The target is a tetratricopeptide repeat protein from Alphaproteobacteria: MIKHKSEPIISHNSWDALMVLAFFLIDAQRVEKALSILKGMHHINDQDEQVHKLLAYGHFQNGDAAQCLSHIDQFYKLIDDKQAIDGLEILRARALALQGDLQKAQDILERINKG

The starting nanobody, numbered sequentially along its chain: QVQLQESGGGLVQAGGSLTLSCAVSGLNLGGSIMGWFRQAPGKEREFVAAIVVLFGDTYYTDSVKGRFTISRDNAKNTVFLQMNSLKPEDTAVYYCAAKNSNSVKGLRRDDGYDYWGQGTQVTVSS

Folding the sequences together gives this model.
């Protein structure tokens, strides 16, 4: 029995269910479980920008500002879109503040508040 | 069977406001990006706004930023486009569209969307 190479390892519905589960685990502050799921998803498909977004939130909750910032940058790289997303820019400011870069964090927040 | 039904269009004077609604059946919004596109006579259909329903992230074409707001009501399986400060240039048939994915790649292109409504006319008079 020959399977088509284009068939996904995980179905679209299962992928969406994992995304929803990871989102709610982050919301519930169950960050270790959320990161475990997200890292598995990322291993299967490293081109999903929404997985990078959730990884950024998860790493921030886990105190890892550097990984948070890296995943935010990958999100924007993958979508190749010039529109800043307020939620992600707020997260970036929070991660920068966690690293001690308070002026950069303040600059971002002032841009969002004016815009 | 997925169905998208737009409503709320009509005739409005420049500077006025309208709210468009898109009722969705046969599709759970939580796994979708919902978009609004518009087509003026003799022109190509163009992107207006989109929302990643799960996360609430919104995207707009430049000409409507600050004037239009996309939102959703998940309990009613409905997406809205609040249009303020309307201009004659906003006159078009407005289409609701659904992308069966949370990925924002291609969300500004009409070929990135899987399901389409029939459209509602918005006419903005001078």
């Amino acid at each position: 029995m020959i399977k088509h190479k284009s068939e996904p390892i995980i179905s679209h519905n299962s992928w969406d269910a994992l995304m929803v589960l990871a989102f709610f685990l982050i919301d519930a502050q169950r960050v270790e479980k959320a990161l475990s799921i997200l890292k598995g998803m990322h291993h299967i498909n490293d081109q999903d920008e929404q997985v990078h977004k959730l990884l950024a939130y998860g790493h921030f909750q886990n105190g890892d500002a550097a990984q948070c910032l890296s995943h935010i940058d990958q999100f924007y790289k993958l979508i190749d879109d010039k529109q800043a997303i307020d939620g992600l820019e707020i997260l970036r400011a929070r991660a920068l503040a966690l690293q001690g870069d308070l002026q950069k964090a303040q600059d971002i927040l002032e841009r969002i508040n004016k815009g | 069977q997925v169905q998208l039904q737009e409503s709320g269009g009509g005739l409005v004077q420049a500077g006025g406001s309208l709210t468009l609604s898109c009722a969705v059946s046969g599709l759970n919004l939580g796994g979708s990006i919902m978009g609004w596109f518009r087509q003026a006579p003799g022109k190509e259909r163009e992107f207006v706004a989109a929302i990643v329903v799960l996360f609430g992230d919104t995207y707009y074409t430049d000409s409507v930023k600050g004037r239009f707001t996309i939102s959703r009501d998940n309990a009613k399986n409905t997406v809205f486009l609040q249009m303020n400060s309307l201009k004659p240039e906003d006159t078009a048939v407005y289409y609701c569209a659904a992308k069966n994915s949370n990925s924002v790649k291609g969300l500004r292109r009409d070929d990135g969307y899987d399901y389409w409504g029939q459209g509602t006319q918005v006419t903005v008079s001078s």

All structures and binding outcomes here were computed rather than measured.

## Variant 1: positions 31 and 57

With threonine in place of the binder's Gly31 and leucine in place of Asp57, predicted affinity fell far below that of the starting design, which stayed the reference. In CDR1, Gly31 had only grazed target Asp16, whereas Asp57 in CDR2 had formed a salt bridge with target Lys53. Leucine cannot pair with a charge, making it the likelier culprit, but the variant gave no reliable complex to inspect.

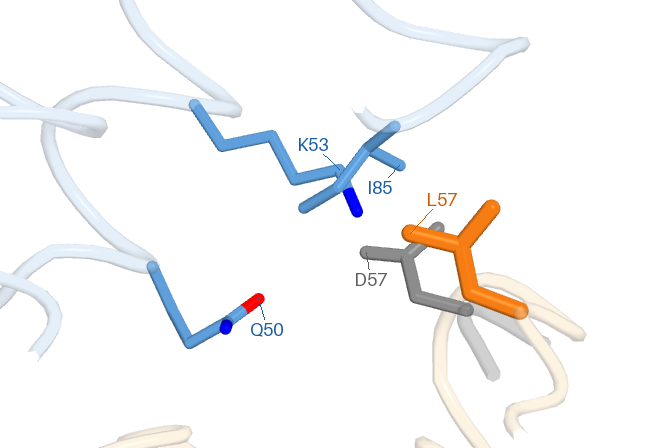
Leucine in place of Asp57 near target Gln50, Lys53 and Ile85, with the old side chain gray, the new one orange and target residues blue. In every panel, a dashed line is a polar contact in that particular model; the text counts only contacts that most of the models share.

## Variant 2: positions 58 and 59

The variant with alanine in place of Thr58 and tryptophan in place of Tyr59 was predicted to bind less strongly. Tryptophan lay against target Gln83 and Ile85, as tyrosine had, but position 58 lost its backbone hydrogen bond to Gln83. Either swap could have nudged this stretch of CDR2 out of alignment.

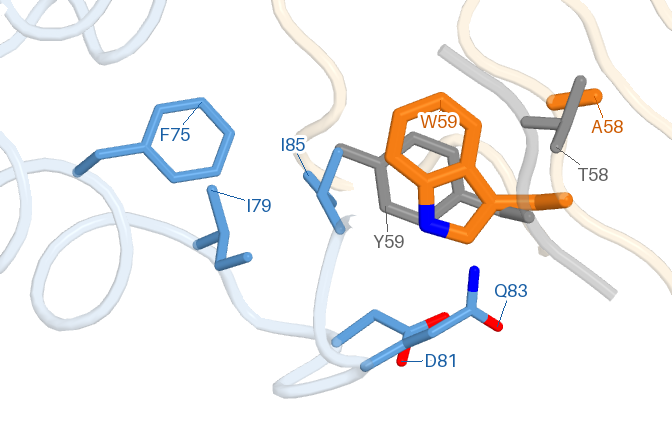
Alanine in place of Thr58 and tryptophan in place of Tyr59, near target Gln83 and Ile85.

## Variant 3: positions 55 and 101

Carrying isoleucine in place of Phe55 and glycine in place of Ser101, the binder was expected to underperform the reference. The CDR2 phenylalanine had spread across target Met19, Phe23, Gln50, Lys53 and Leu54; isoleucine kept only Gln50 and Lys53, giving up the hydrophobic partners. In CDR3, Gly101 brushed target His12 and Asp16, while the binder's Asn100 lost its backbone hydrogen bond to His12, so both swaps may have contributed.

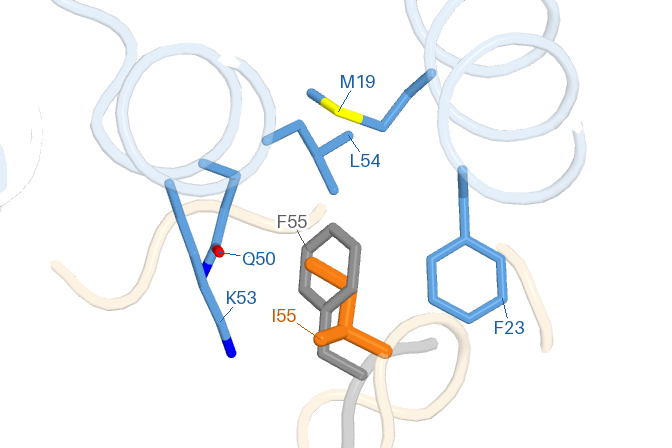
Isoleucine in place of Phe55, among target Met19, Phe23, Gln50, Lys53 and Leu54.

## Variant 4: positions 105 and 108

With arginine in place of Lys105 and serine in place of Arg108, both in CDR3, computed affinity decreased. Arg105 preserved lysine's contacts with target Gln47 and Leu78 and added a salt bridge to Glu49. Serine, short and neutral, lost Arg108's salt bridge to target Asp81 and hydrogen bond to Gln83. The binder's Leu54 also slipped off target Phe23, and its Thr58 lost the bond to Gln83. Apparently these losses outweighed the new charge pair.

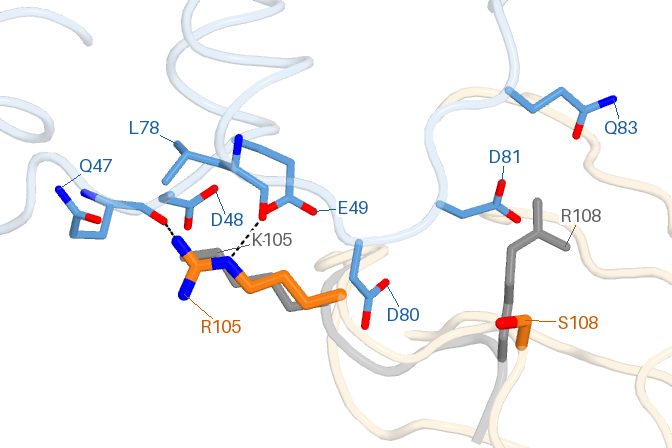
Arginine in place of Lys105 and serine in place of Arg108, near target Gln47, Glu49, Leu78, Asp81 and Gln83.

## Variant 5: positions 54 and 55

The variant with isoleucine in place of the binder's Leu54 and serine in place of Phe55 was predicted to bind far less strongly. Isoleucine retained target Val20 and Phe23 and added Phe24. Serine touched target Phe23 and hydrogen-bonded to Lys53 but covered much less than the ring had. Contacts from binder positions 58, 59 and 102 also disappeared, suggesting that the ring helped seat the wider interface.

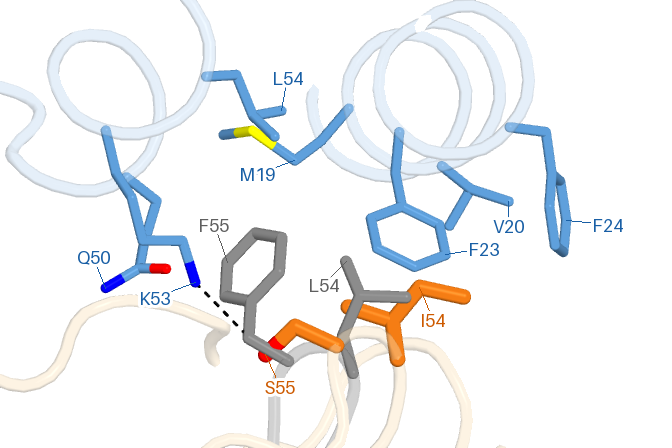
Isoleucine in place of binder Leu54 and serine in place of Phe55, near target Val20, Phe23, Phe24 and Lys53.

## Variant 6: rings at 54 and 55

Given histidine in place of its Leu54 and tryptophan in place of Phe55, the binder was expected to fall far short of the reference. It could not be placed on the target with confidence. The original pair had covered the greasy patch around target Met19, Val20 and Phe23, where histidine may be too polar or tryptophan too bulky.

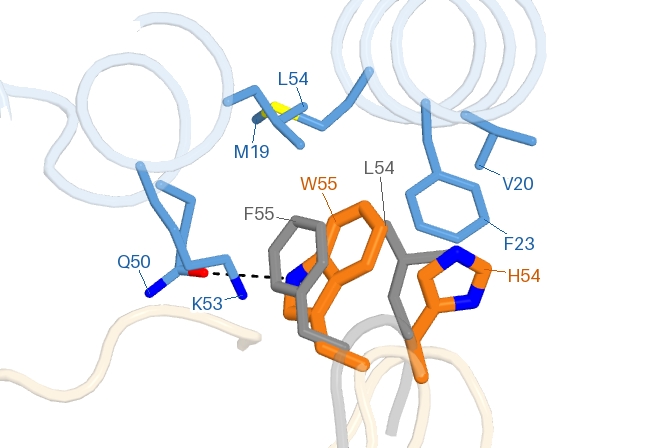
Histidine in place of binder Leu54 and tryptophan in place of Phe55, near target Met19, Val20 and Phe23.

## Variant 7: positions 101 and 107

With alanine in place of Ser101 and valine in place of Leu107, predicted affinity dropped steeply, and no dependable binding mode emerged. The original residues had merely skimmed target His12 and Asp81, respectively, so the contacts do not explain this result. A change in the shape of CDR3 is one possibility.

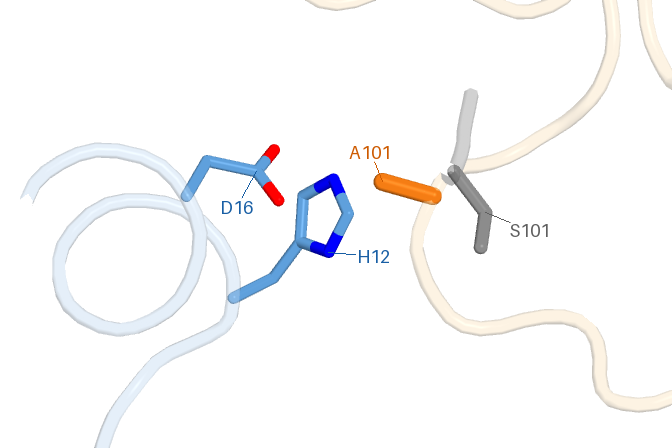
Alanine in place of Ser101, overlaid on the reference pose beside target His12 and Asp16.

## Variant 8: positions 100 and 102

The variant with lysine in place of Asn100 and leucine in place of Asn102 was predicted to bind about as strongly as the reference, and was not kept. Leu102 retained the backbone hydrogen bond to target Gln50 and gained packing against Met19, while the binder's Lys105 settled against target Glu49. However, position 100 lost its bond to target His12, and the binder's Phe55 and Tyr59 drew away from target Met19 and Gln83, respectively. Gains and losses seem to have cancelled.

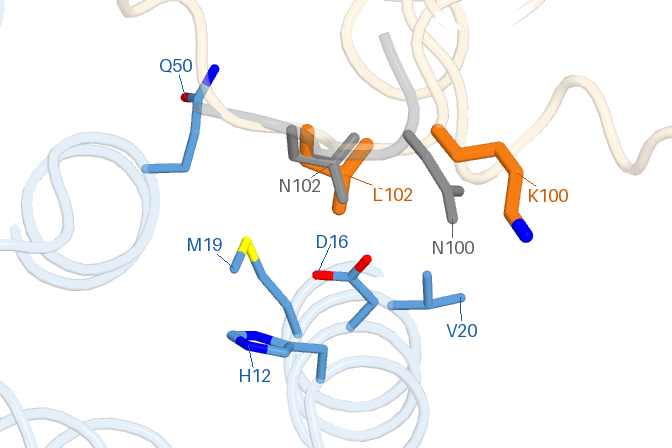
Lysine in place of Asn100 and leucine in place of Asn102, near target His12, Asp16, Met19 and Gln50.

## Variant 9: positions 31 and 112

With arginine in place of Gly31 and glutamate in place of Gly112, predicted affinity increased, and this variant became the reference. Arginine rested against target Asp16, which glycine had hardly reached; its positive charge plausibly suited that acidic neighbor, although no salt bridge appeared. The binder's Lys105 also gained packing against target Glu49. Glu112 made no lasting target contact, but an indirect contribution through CDR3 cannot be excluded.

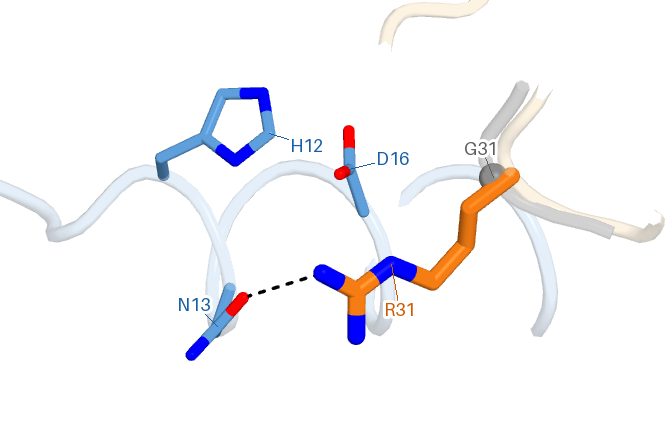
Arginine in place of Gly31, near target His12, Asn13 and Asp16.

## Variant 10: positions 28 and 102

Carrying aspartate in place of Asn28 and leucine in place of Asn102, the binder was expected to outbind the new reference. Leu102 kept the backbone bond to target Gln50 and added packing against Asp16 and Met19, whose nonpolar side chain suits leucine. The binder's Arg31 shifted from target Asp16 to Ala17 and hydrogen-bonded to the backbone of Asn13. Position 28 had no steady contact before or after.

Leu102 had brought no net gain in variant 8, so either its benefit depended on its neighbors or Asp28 helped indirectly. Both swaps joined Arg31 and Glu112 in the reference.

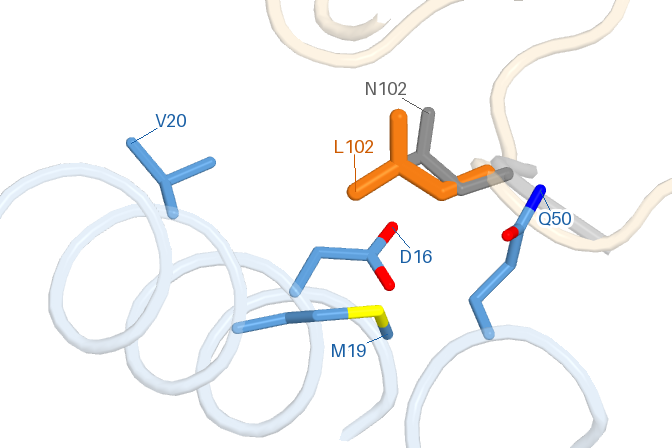
Leucine in place of Asn102, near target Asp16, Met19, Val20 and Gln50.

## Variant 11: positions 59 and 104

With glutamine in place of Tyr59 and serine in place of Val104, computed affinity fell sharply. Glutamine lost the ring's packing against target Gln83 and Ile85. Serine kept the backbone bond to target Glu49 and added another hydrogen bond there, but surrendered valine's packing against Glu49 and Ile79. The binder's Arg31 and Thr58 lost hydrogen bonds too. A new polar contact was seemingly poor compensation for buried nonpolar surface.

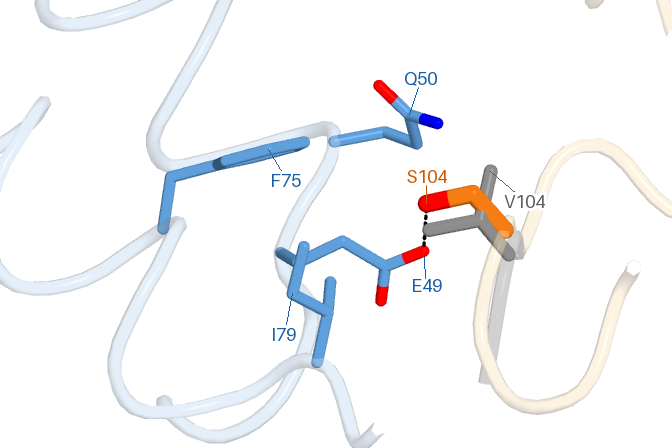
Serine in place of Val104, near target Glu49, Gln50, Phe75 and Ile79.

## Variant 12: positions 59 and 101

The variant with glycine in place of Tyr59 and leucine in place of Ser101 was predicted to bind much more weakly, and its position on the target was uncertain. Glycine removed the ring that had covered target Gln83 and Ile85, while leucine added bulk where serine had lightly touched His12 and Asp16. Either could have unseated the binder.

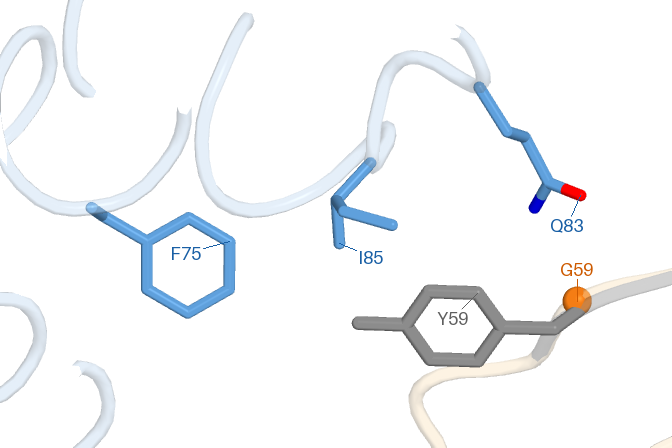
Glycine in place of Tyr59, overlaid on the reference pose beside target Phe75, Gln83 and Ile85.

## Variant 13: positions 54 and 103

Given isoleucine in place of its Leu54 and valine in place of Ser103, the binder was expected to trail the reference badly. No trustworthy complex emerged. Leucine had nestled against target Val20, Phe23 and Phe24, and serine had hydrogen-bonded to Glu49. Isoleucine had reached that same hydrophobic patch in variant 5, which casts suspicion on the missing hydroxyl, though neither variant cleared isoleucine of blame.

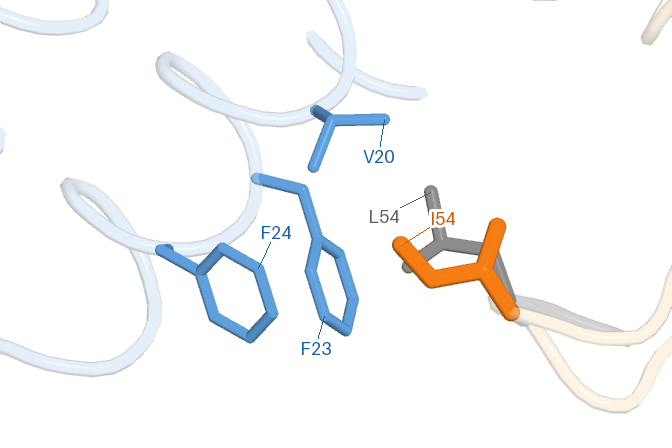
Isoleucine in place of binder Leu54, near target Val20, Phe23 and Phe24.

## Variant 14: positions 104 and 105

With lysine in place of Val104 and phenylalanine in place of Lys105, predicted affinity decreased greatly, leaving no convincing binding mode. The first swap put a charge where valine had met target Ile79. The second removed a side chain that had hydrogen-bonded to the backbone of target Gln47 and lain along Glu49 and Leu78. Reversing the order of nonpolar and charged residues probably mismatched this surface.

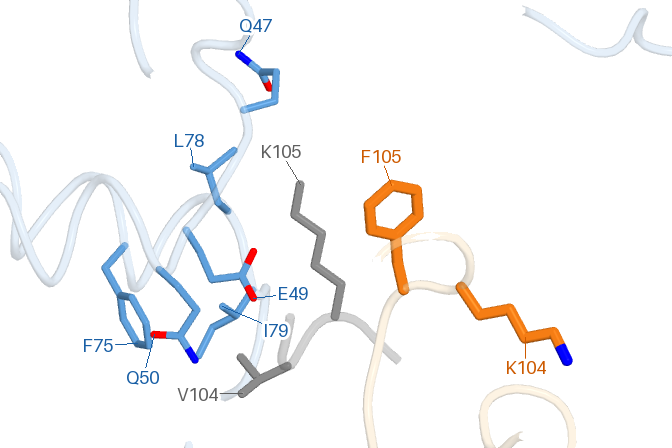
Lysine in place of Val104 and phenylalanine in place of Lys105, overlaid on the reference pose beside target Gln47, Glu49, Leu78 and Ile79.

## Variant 15: positions 100 and 104

The variant with serine in place of Asn100 and leucine in place of Val104 was predicted to bind less strongly. Position 100 remained marginal. Leucine kept valine's contacts and also reached target Gln50 and Phe75, yet the binder's Ser103 and Lys105 lost their hold on target Glu49, and framework Tyr60 lost a backbone bond to target Gln83. The larger side chain may have levered its neighbors away.

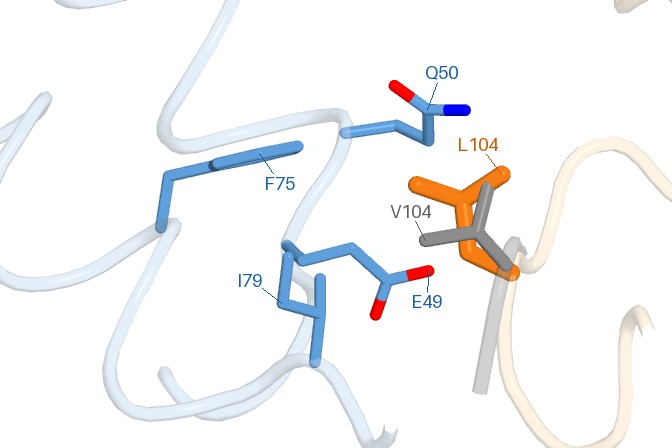
Leucine in place of Val104, near target Glu49, Gln50, Phe75 and Ile79.

## What the predictions favor

The best design was variant 10, which carried Asp28, Arg31, Leu102 and Glu112 and was predicted to bind far more strongly than the starting nanobody: QVQLQESGGGLVQAGGSLTLSCAVSGLDLGRSIMGWFRQAPGKEREFVAAIVVLFGDTYYTDSVKGRFTISRDNAKNTVFLQMNSLKPEDTAVYYCAAKNSLSVKGLRRDDEYDYWGQGTQVTVSS

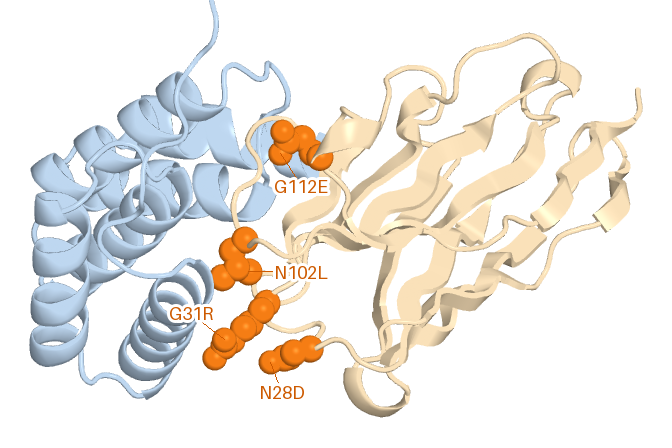
The final complex, with the target pale blue, the binder pale orange and side chains that differ from the start as orange spheres.

Because swaps came in pairs, preferences at single positions remain inferences. In CDR2, the predictions favor leucine at 54 and phenylalanine at 55 over the hydrophobic patch around target Phe23, an acid at 57 opposite target Lys53, and Thr58 and Tyr59 along target Gln83 and Ile85. In CDR3, they favor a hydroxyl at 103 for target Glu49, a compact nonpolar residue at 104 for target Ile79, and long basic side chains at 105 and 108 for target Gln47 and Asp81. The gains came with arginine at 31 and leucine at 102, which extended the interface along the target helix from Asn13 to Met19.

The predictions argue against shrinking the aromatic residues, removing the salt bridges, making 104 polar or larger, and replacing Ser101 despite its sparse contacts. They favor adding contacts at the rim while leaving this core intact.